# Reshaping a minibinder against a Sphingomonas response regulator

The target was a response regulator from Sphingomonas, or possibly one domain of it: MDDGAGQRGLSESGRILIVEDDYFIAHDLANGFEKAGIRIIGPVPSLSQALAILEQHRIDGAVLDINLDGEKVYEVADALMARGVPVVFVTGYERPSIPSRYDGVPLCLKPIEVSRVIEALGRPE

The starting design was a minibinder of 66 residues: SYRRDMIRGFLMHNKRALPESEKAEAQRKIEAFLREVAGMTGAEVDRTLATMAREGRAAFRAIVSQ

In silico complex, binder last:
């Protein structure tokens, strides 16, 4: 049920966490999400801040830069997936090795097309 | 202005990644730098933003380490 304020239905309830250490990339993502009517939590520059957010907020989707700290990003991804939260990975030009348990997680290459990230996260269902 | 707001955003984003014990000193350095930014021309602001985008954490570290 969308008892809406005239906004897009899914996006008015969406709270998307962005984890990205590069401010300009994070700002562009956040701005793109906001223009689409999607609420942002963060952006945060570190995995430790992402974990703190998960303790304090309900998250409906997350965008994780897997180049930040490879081992710890998977800890955050696992926590999100255990909660049933959709995740999109973002990465730089070179493809890192990604554990097969994440084969179903969309991967977006930098430079990021915000619309593709939103599409990967914002699908109903 | 918009571009000066982006400089502030860059600085605050990178400060959030610091250990808590370092944030107070970083904040003082950030405030001093923002006073310089207030006196910059638009062209100087644009060059500052370009450096920040190109260098990322290194540009931040240069500002907060003096």
């Amino acid at each position: 049920m969308d008892d809406g304020a005239g906004q897009r239905g899914l996006s008015e309830s969406g709270r998307i966490l962005i984890v990205e250490d590069d401010y300009f990339i994070a700002h562009d993502l956040a701005n793109g999400f906001e223009k689409a009517g999607i609420r942002i939590i963060g952006p945060v520059p570190s995995l430790s801040q992402a974990l703190a957010i998960l303790e304090q907020h309900r998250i409906d989707g997350a965008v994780l830069d897997i180049n930040l700290d490879g081992e710890k990003v998977y800890e955050v991804a696992d926590a999100l997936m255990a909660r049933g939260v959709p995740v999109v990975f973002v990465t730089g030009y070179e493809r890192p090795s990604i554990p097969s348990r994440y084969d179903g997680v969309p991967l977006c290459l930098k430079p990021i097309e915000v619309s593709r990230v939103i599409e990967a996260l914002g699908r109903p269902e | 202005s918009y571009r000066r707001d982006m400089i502030r955003g860059f600085l605050m984003h990178n400060k959030r990644a610091l250990p808590e014990s370092e944030k107070a000193e970083a904040q003082r350095k950030i405030e001093a730098f923002l006073r310089e930014v207030a006196g910059m021309t638009g062209a100087e602001v644009d060059r500052t933003l370009a450096t920040m985008a190109r260098e990322g954490r290194a540009a931040f570290r240069a500002i907060v380490s003096q």

The site on the target combined an aromatic pair on a helix, Y23 and F24, with an acidic loop (E20 to D22), a nonpolar loop stretch (P43 to P45) and the helical Q49.

On the binder's first helix, M6 lay against target F24, and F10 against both aromatic rings. Binder H13 hydrogen-bonded to the backbone of target E20 and D21 while resting on Y23 and P43 to P45. Binder R16 and A17 covered target P45, and the R16 backbone hydrogen-bonded to target Q49. From the binder's third helix, L49, M52 and A53 gathered around target F24, and from the fourth, R57 formed a salt bridge with target D21.

All structures and binding effects were computed, not measured. Each step was compared with the working design, the best one up to that point.

## 1. G9R

In the prediction, G9R seemed unfavorable to binding when placed in the starting design. The first-helix glycine had only grazed target Y23, whereas arginine lay against it. The added contact did not explain the setback, but showed that touching more of the target need not help. Glycine stayed.

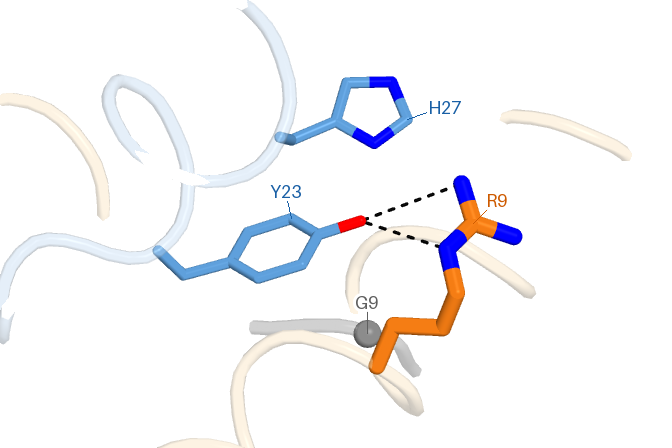
G9R beside target Y23 and H27, with the old side chain in gray, the new one in orange and target residues in blue. In every panel, a dashed line is a polar contact in that particular model; the description keeps to bonds found in a majority of the models.

## 2. F10R/L49M/A53V

The F10R/L49M/A53V mutant was expected to bind far less avidly than the working design. All three original residues had met target F24, and F10 also Y23, but the variant could not be placed reliably on the target. Trading an aromatic ring for a charge was a plausible cause, though inseparable from the third-helix changes. None was kept.

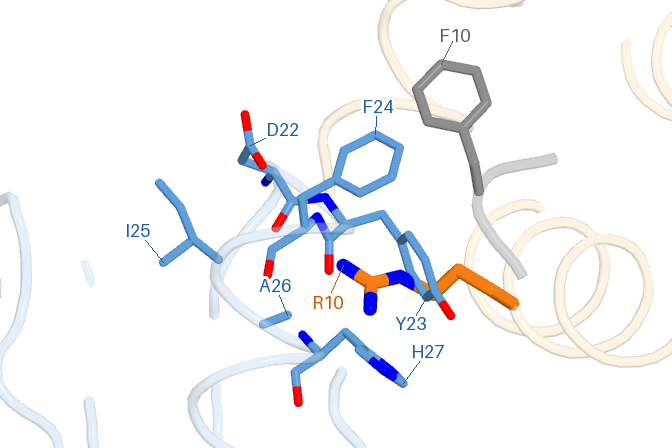
F10R, overlaid on the earlier design's pose, with target residues D22 to H27.

## 3. A53K

When A53K was introduced, the modelled complex was tighter. Like the alanine before it, this third-helix lysine leaned on target F24, and it showed no salt bridge. Its long hydrocarbon stem may have suited the ring in this setting, but the contacts gave no clear reason for the gain. A53K entered the working design.

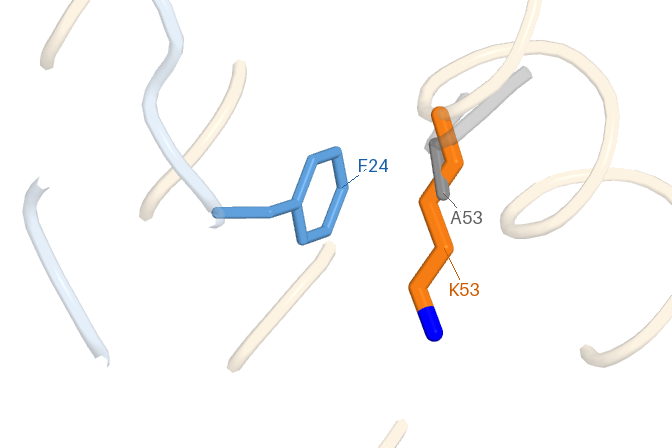
A53K next to target F24.

## 4. F10L

Placed in the working design, F10L appeared highly unfavorable to predicted binding. Phenylalanine had spanned target Y23 and F24; with leucine, no dependable arrangement of the complex emerged. Since leucine is also nonpolar, the aromatic pair probably required the reach and flat face of a ring as well as hydrophobicity. F10 was retained.

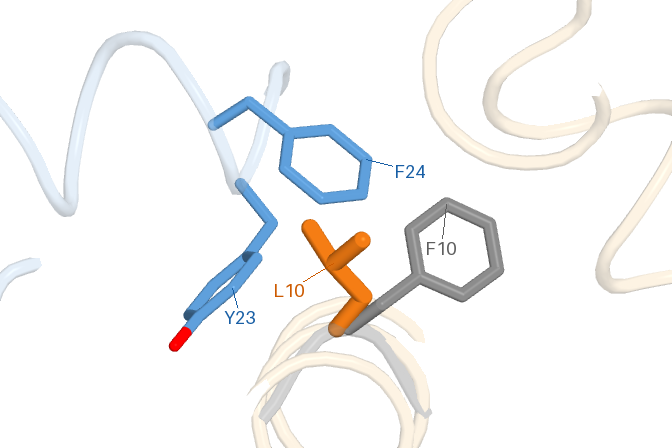
F10L, superimposed on the earlier design's pose, with target Y23 and F24.

## 5. M6H/H13Y/R16M

The M6H/H13Y/R16M mutant was predicted to bind more avidly than the working design. At binder position 6, histidine gave up methionine's contact with target F24, settled against Y23 and H27, and hydrogen-bonded to Y23. Binder Y13 kept the neighbors of H13 and added target A26; its hydrogen bonds went to the target backbone at E20 and V44, rather than E20 and D21. Binder M16 still lay on target P45 and Q49, without the backbone hydrogen bond to Q49.

The longer tyrosine may have bridged the two loops better, and methionine is a natural partner for a proline ring, but this step isolated neither effect. All three substitutions were carried forward with K53.

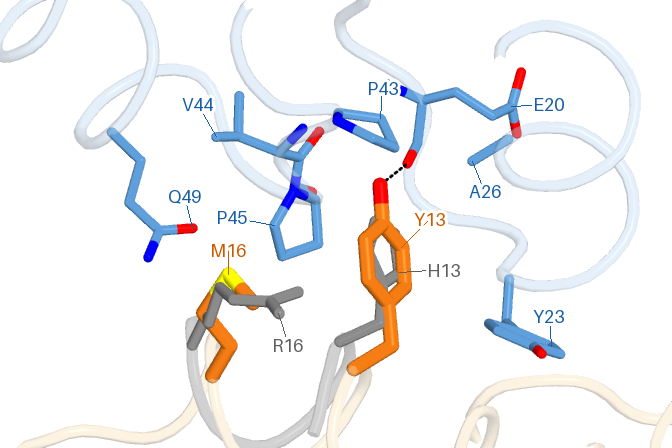
H13Y and R16M among target E20, Y23, A26, P43 to P45 and Q49.

## 6. Y13R

With Y13R introduced, the computed complex was much weaker. Tyrosine had nestled among target Y23, A26 and P43 to P45 while bonding to the backbone, and the arginine variant had no trustworthy placement. Arginine can also donate hydrogen bonds, but a flexible, charged chain was presumably a poor replacement for a ring, even beside an acidic loop. Y13 stayed.

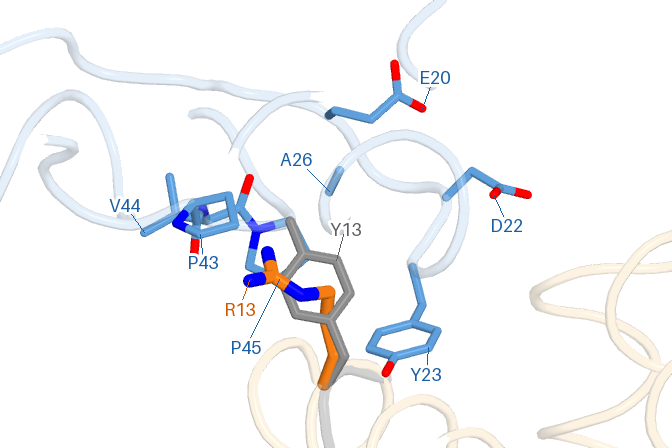
Y13R, overlaid on the earlier design's pose, with target E20, D22, Y23, A26 and P43 to P45.

## 7. H6R/F10N/A17P

H6R/F10N/A17P seemed, by computation, strongly unfavorable to binding. The original residues had engaged target Y23, F24, H27 and P45, and the variant's position was too uncertain to assign new contacts. Asparagine removed the ring that mattered in step 4, while proline could have distorted the first helix. The blame could not be divided, and the set was dropped.

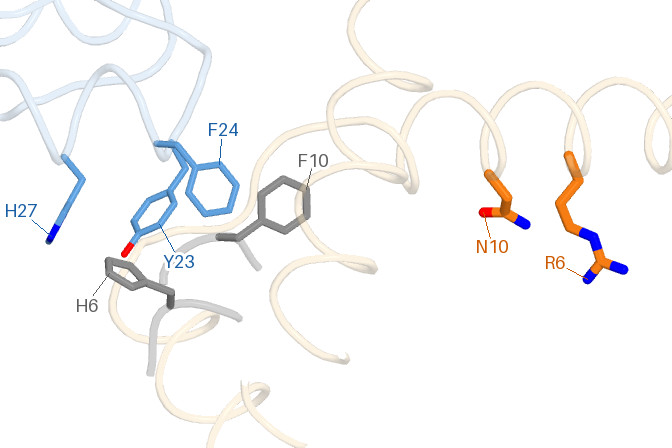
H6R and F10N, laid over the earlier design's pose, with target Y23, F24 and H27.

## 8. H6M

The H6M mutant was expected to bind about as the working design did. Methionine lost the hydrogen bond to target Y23 but kept contact with Y23 and H27 and added F24, perhaps an even exchange. This reversal suggested that the gain in step 5 came from H13Y, R16M or both. H6 remained.

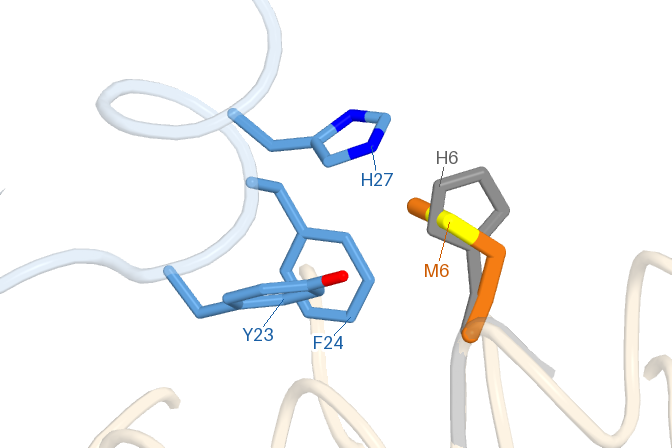
H6M beside target Y23, F24 and H27.

## 9. L49F

When L49F was introduced, the predicted complex was essentially no different. Leucine and phenylalanine both rested against target F24 from the third helix. In contrast to binder position 10, this one apparently accepted either a branched or an aromatic nonpolar group. L49 was retained.

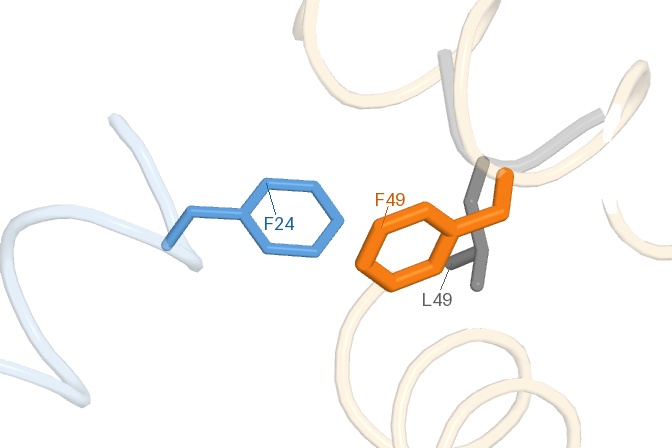
L49F next to target F24.

## 10. H6M/T51V/K53A

In the model, H6M/T51V/K53A seemed inconsequential for binding. Binder M6 again exchanged the hydrogen bond to target Y23 for contact with F24. Position 51, on the third helix, had no lasting contact with the target as threonine or valine, and binder A53 still reached target F24. The set was not adopted.

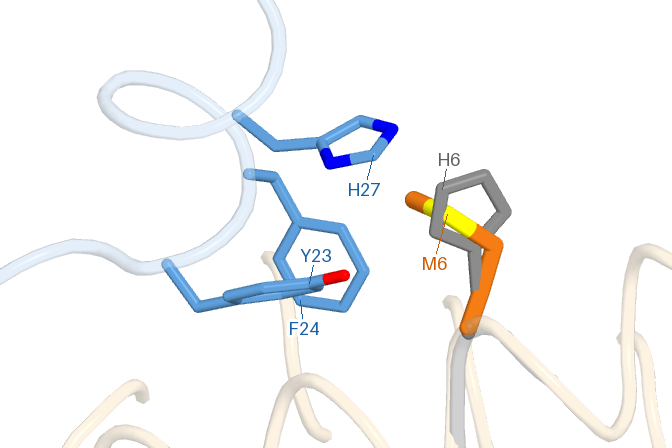
H6M with target Y23, F24 and H27.

## 11. G9E/Y13W/M16Y

The G9E/Y13W/M16Y mutant was predicted to bind much less avidly than the working design. Each substitution enlarged a first-helix residue, along a face running from target Y23 to P45 and Q49, and no credible binding geometry resulted. Tryptophan lacks the tyrosine hydroxyl and may have been too bulky between the loops, although either companion could have contributed. All were discarded.

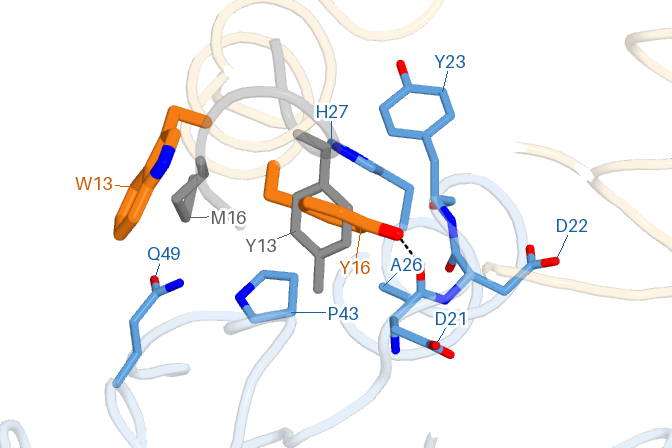
Y13W and M16Y with target D21 to Y23, A26, H27, P43 and Q49.

## 12. Y13K/M16L/A17S

When Y13K/M16L/A17S was introduced, the modelled complex was far weaker. The three original residues had shared target P45, and where their replacements sat could not be established. As with arginine in step 6, a charged chain in place of Y13 was the likeliest fault, but it was not tested alone. The working design was unchanged.

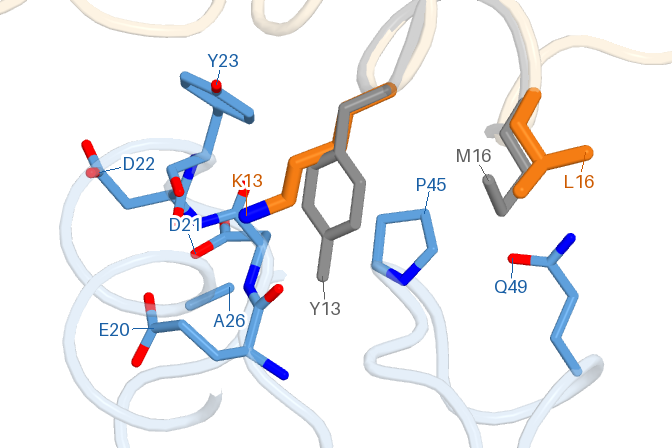
Y13K and M16L, overlaid on the earlier design's pose, with target E20 to Y23, A26, P45 and Q49.

## 13. F10R/A17S/L49G

F10R/A17S/L49G appeared very unfavorable to computed binding. Binder F10 and L49 had flanked target F24, and binder A17 had touched target P45; the variant found no well-defined seat. It was rejected, like every variant lacking F10, although removing the leucine side chain or adding the serine hydroxyl may also have hurt.

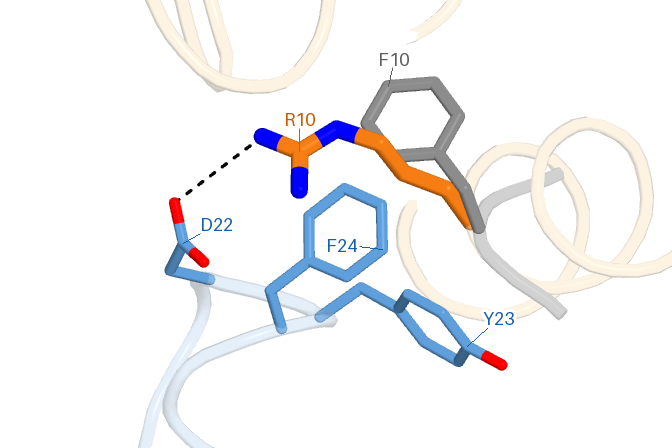
F10R with target D22, Y23 and F24.

## 14. K53A

The K53A mutant was expected to bind much as the working design did. Both side chains contacted target F24. This undid the substitution that had helped in step 3, so the lysine's value apparently depended on its background and had faded once the first helix changed. The contacts did not show why. K53 stayed.

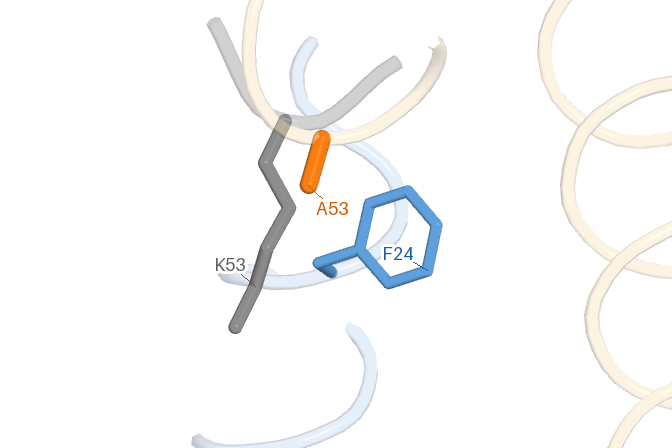
K53A next to target F24.

## 15. H6E/G9R/K53A

With H6E/G9R/K53A introduced, the predicted complex was about as tight as before. Binder E6 kept the hydrogen bond and contact with target Y23, and touched F24 instead of H27. Binder R9 lay against target Y23 and hydrogen-bonded to it, A53 stayed on target F24, and Y13 lost contact with target D21.

G9R, unfavorable in step 1, was thus tolerated here. Glutamate a helical turn away may have helped orient the arginine, though the background differed in other ways too. The set was not kept.

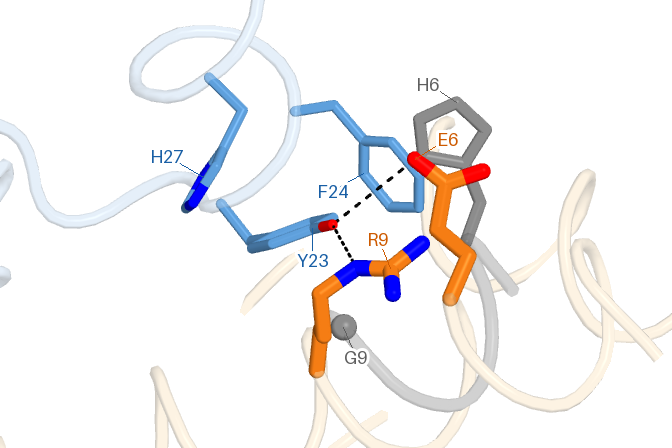
H6E and G9R beside target Y23, F24 and H27.

## 16. H6R/K53S/R57M

Placed in the working design, H6R/K53S/R57M seemed unfavorable to predicted binding. Binder R6 left target Y23 and H27 for F24 and a salt bridge with D28, while binder S53 remained on target F24. Binder R57, by now only brushing target D21, P45 and D69, became a methionine with no persistent contact. Binder M16 also lost touch with target Q49. These scattered losses may have outweighed the new salt bridge, and the set was rejected.

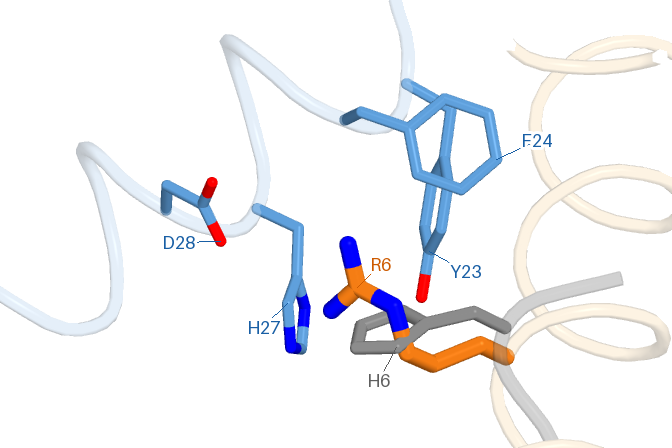
H6R with target Y23, F24, H27 and D28.

## 17. R57T

The R57T mutant was predicted to bind about as avidly as the working design. Arginine had skimmed target D21, P45 and D69, and threonine skimmed only D21. With the starting salt bridge already absent, this fourth-helix charge apparently had little to contribute. R57 remained.

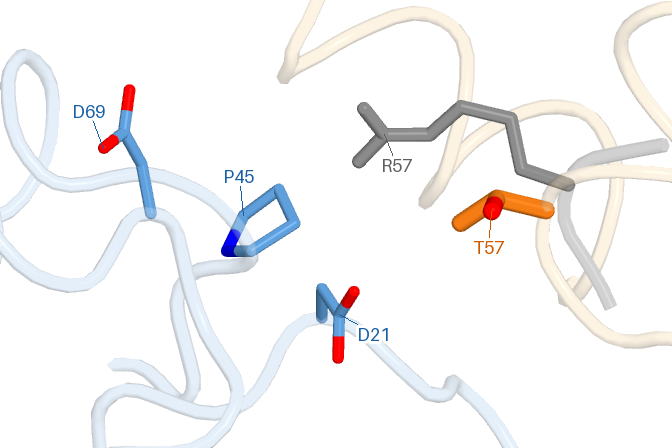
R57T near target D21, P45 and D69.

## 18. H6R/L49Y/M52F

When H6R/L49Y/M52F was introduced, the computed complex was scarcely different. Binder R6 lost the hydrogen bond to target Y23 and the contact with H27, but lay against Y23 and F24 and formed a salt bridge with D28. Binder Y49 and F52 met target F24, as their predecessors had. Arginine was therefore tolerable at position 6 in this company, leaving the cause of the decline in step 16 unsettled. The set was not adopted.

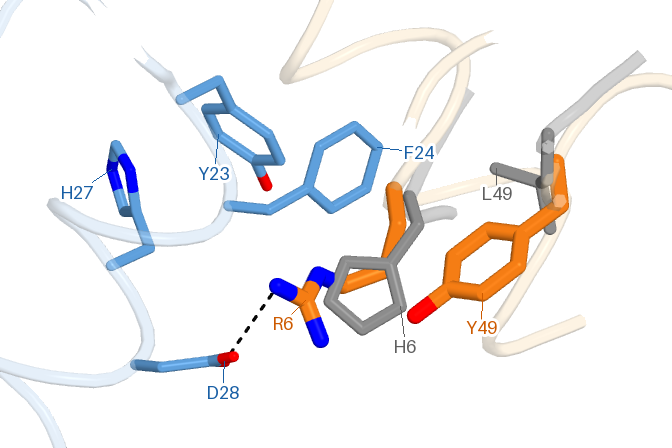
H6R and L49Y with target Y23, F24, H27 and D28.

## The final design and what the target wants

The best design was that of step 5, carrying M6H/H13Y/R16M/A53K: SYRRDHIRGFLMYNKMALPESEKAEAQRKIEAFLREVAGMTGAEVDRTLATMKREGRAAFRAIVSQ

It was predicted to be far better than the starting design, and its interface was modelled with confidence.

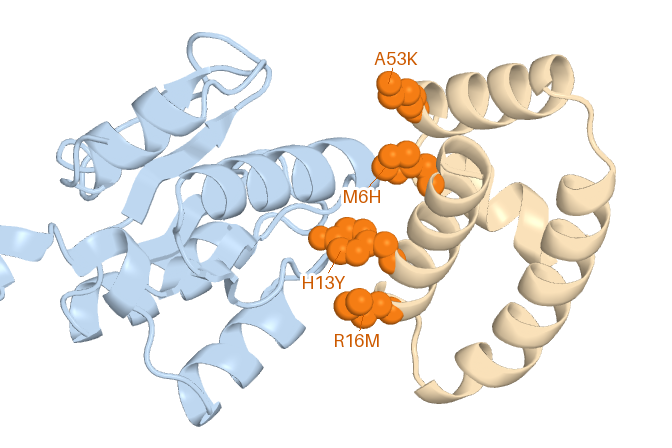
The whole final complex, with the target in pale blue, the binder in pale orange and side chains that differ from the start as orange spheres.

The predictions favored two aromatic anchors on the binder's first helix. Position 10 called for phenylalanine across target Y23 and F24, where even leucine fell far short. Position 13 was best served by tyrosine, whose ring lay among target Y23, A26 and P43 to P45, with hydrogen bonds to the backbone of E20 and V44. Its advantage over histidine was never separated from that of binder M16, which joined A17 in giving target P45 a nonpolar cover.

Around these anchors the predictions allowed more freedom. Binder position 6 accepted histidine or methionine and, in some combinations, glutamate or arginine. Positions 49 and 52 accommodated sizable aliphatic or aromatic side chains against target F24. Lysine at 53 helped early but was later dispensable, and position 57 did not need its charge in the final design.

The changes most clearly to avoid were loss of the ring at position 10 and a long, charged chain at 13. Tryptophan at 13, proline or serine at 17 and glycine at 49 remained suspect, having appeared only in combinations that fared badly. An added salt bridge or contact at the rim was no assurance of tighter predicted binding.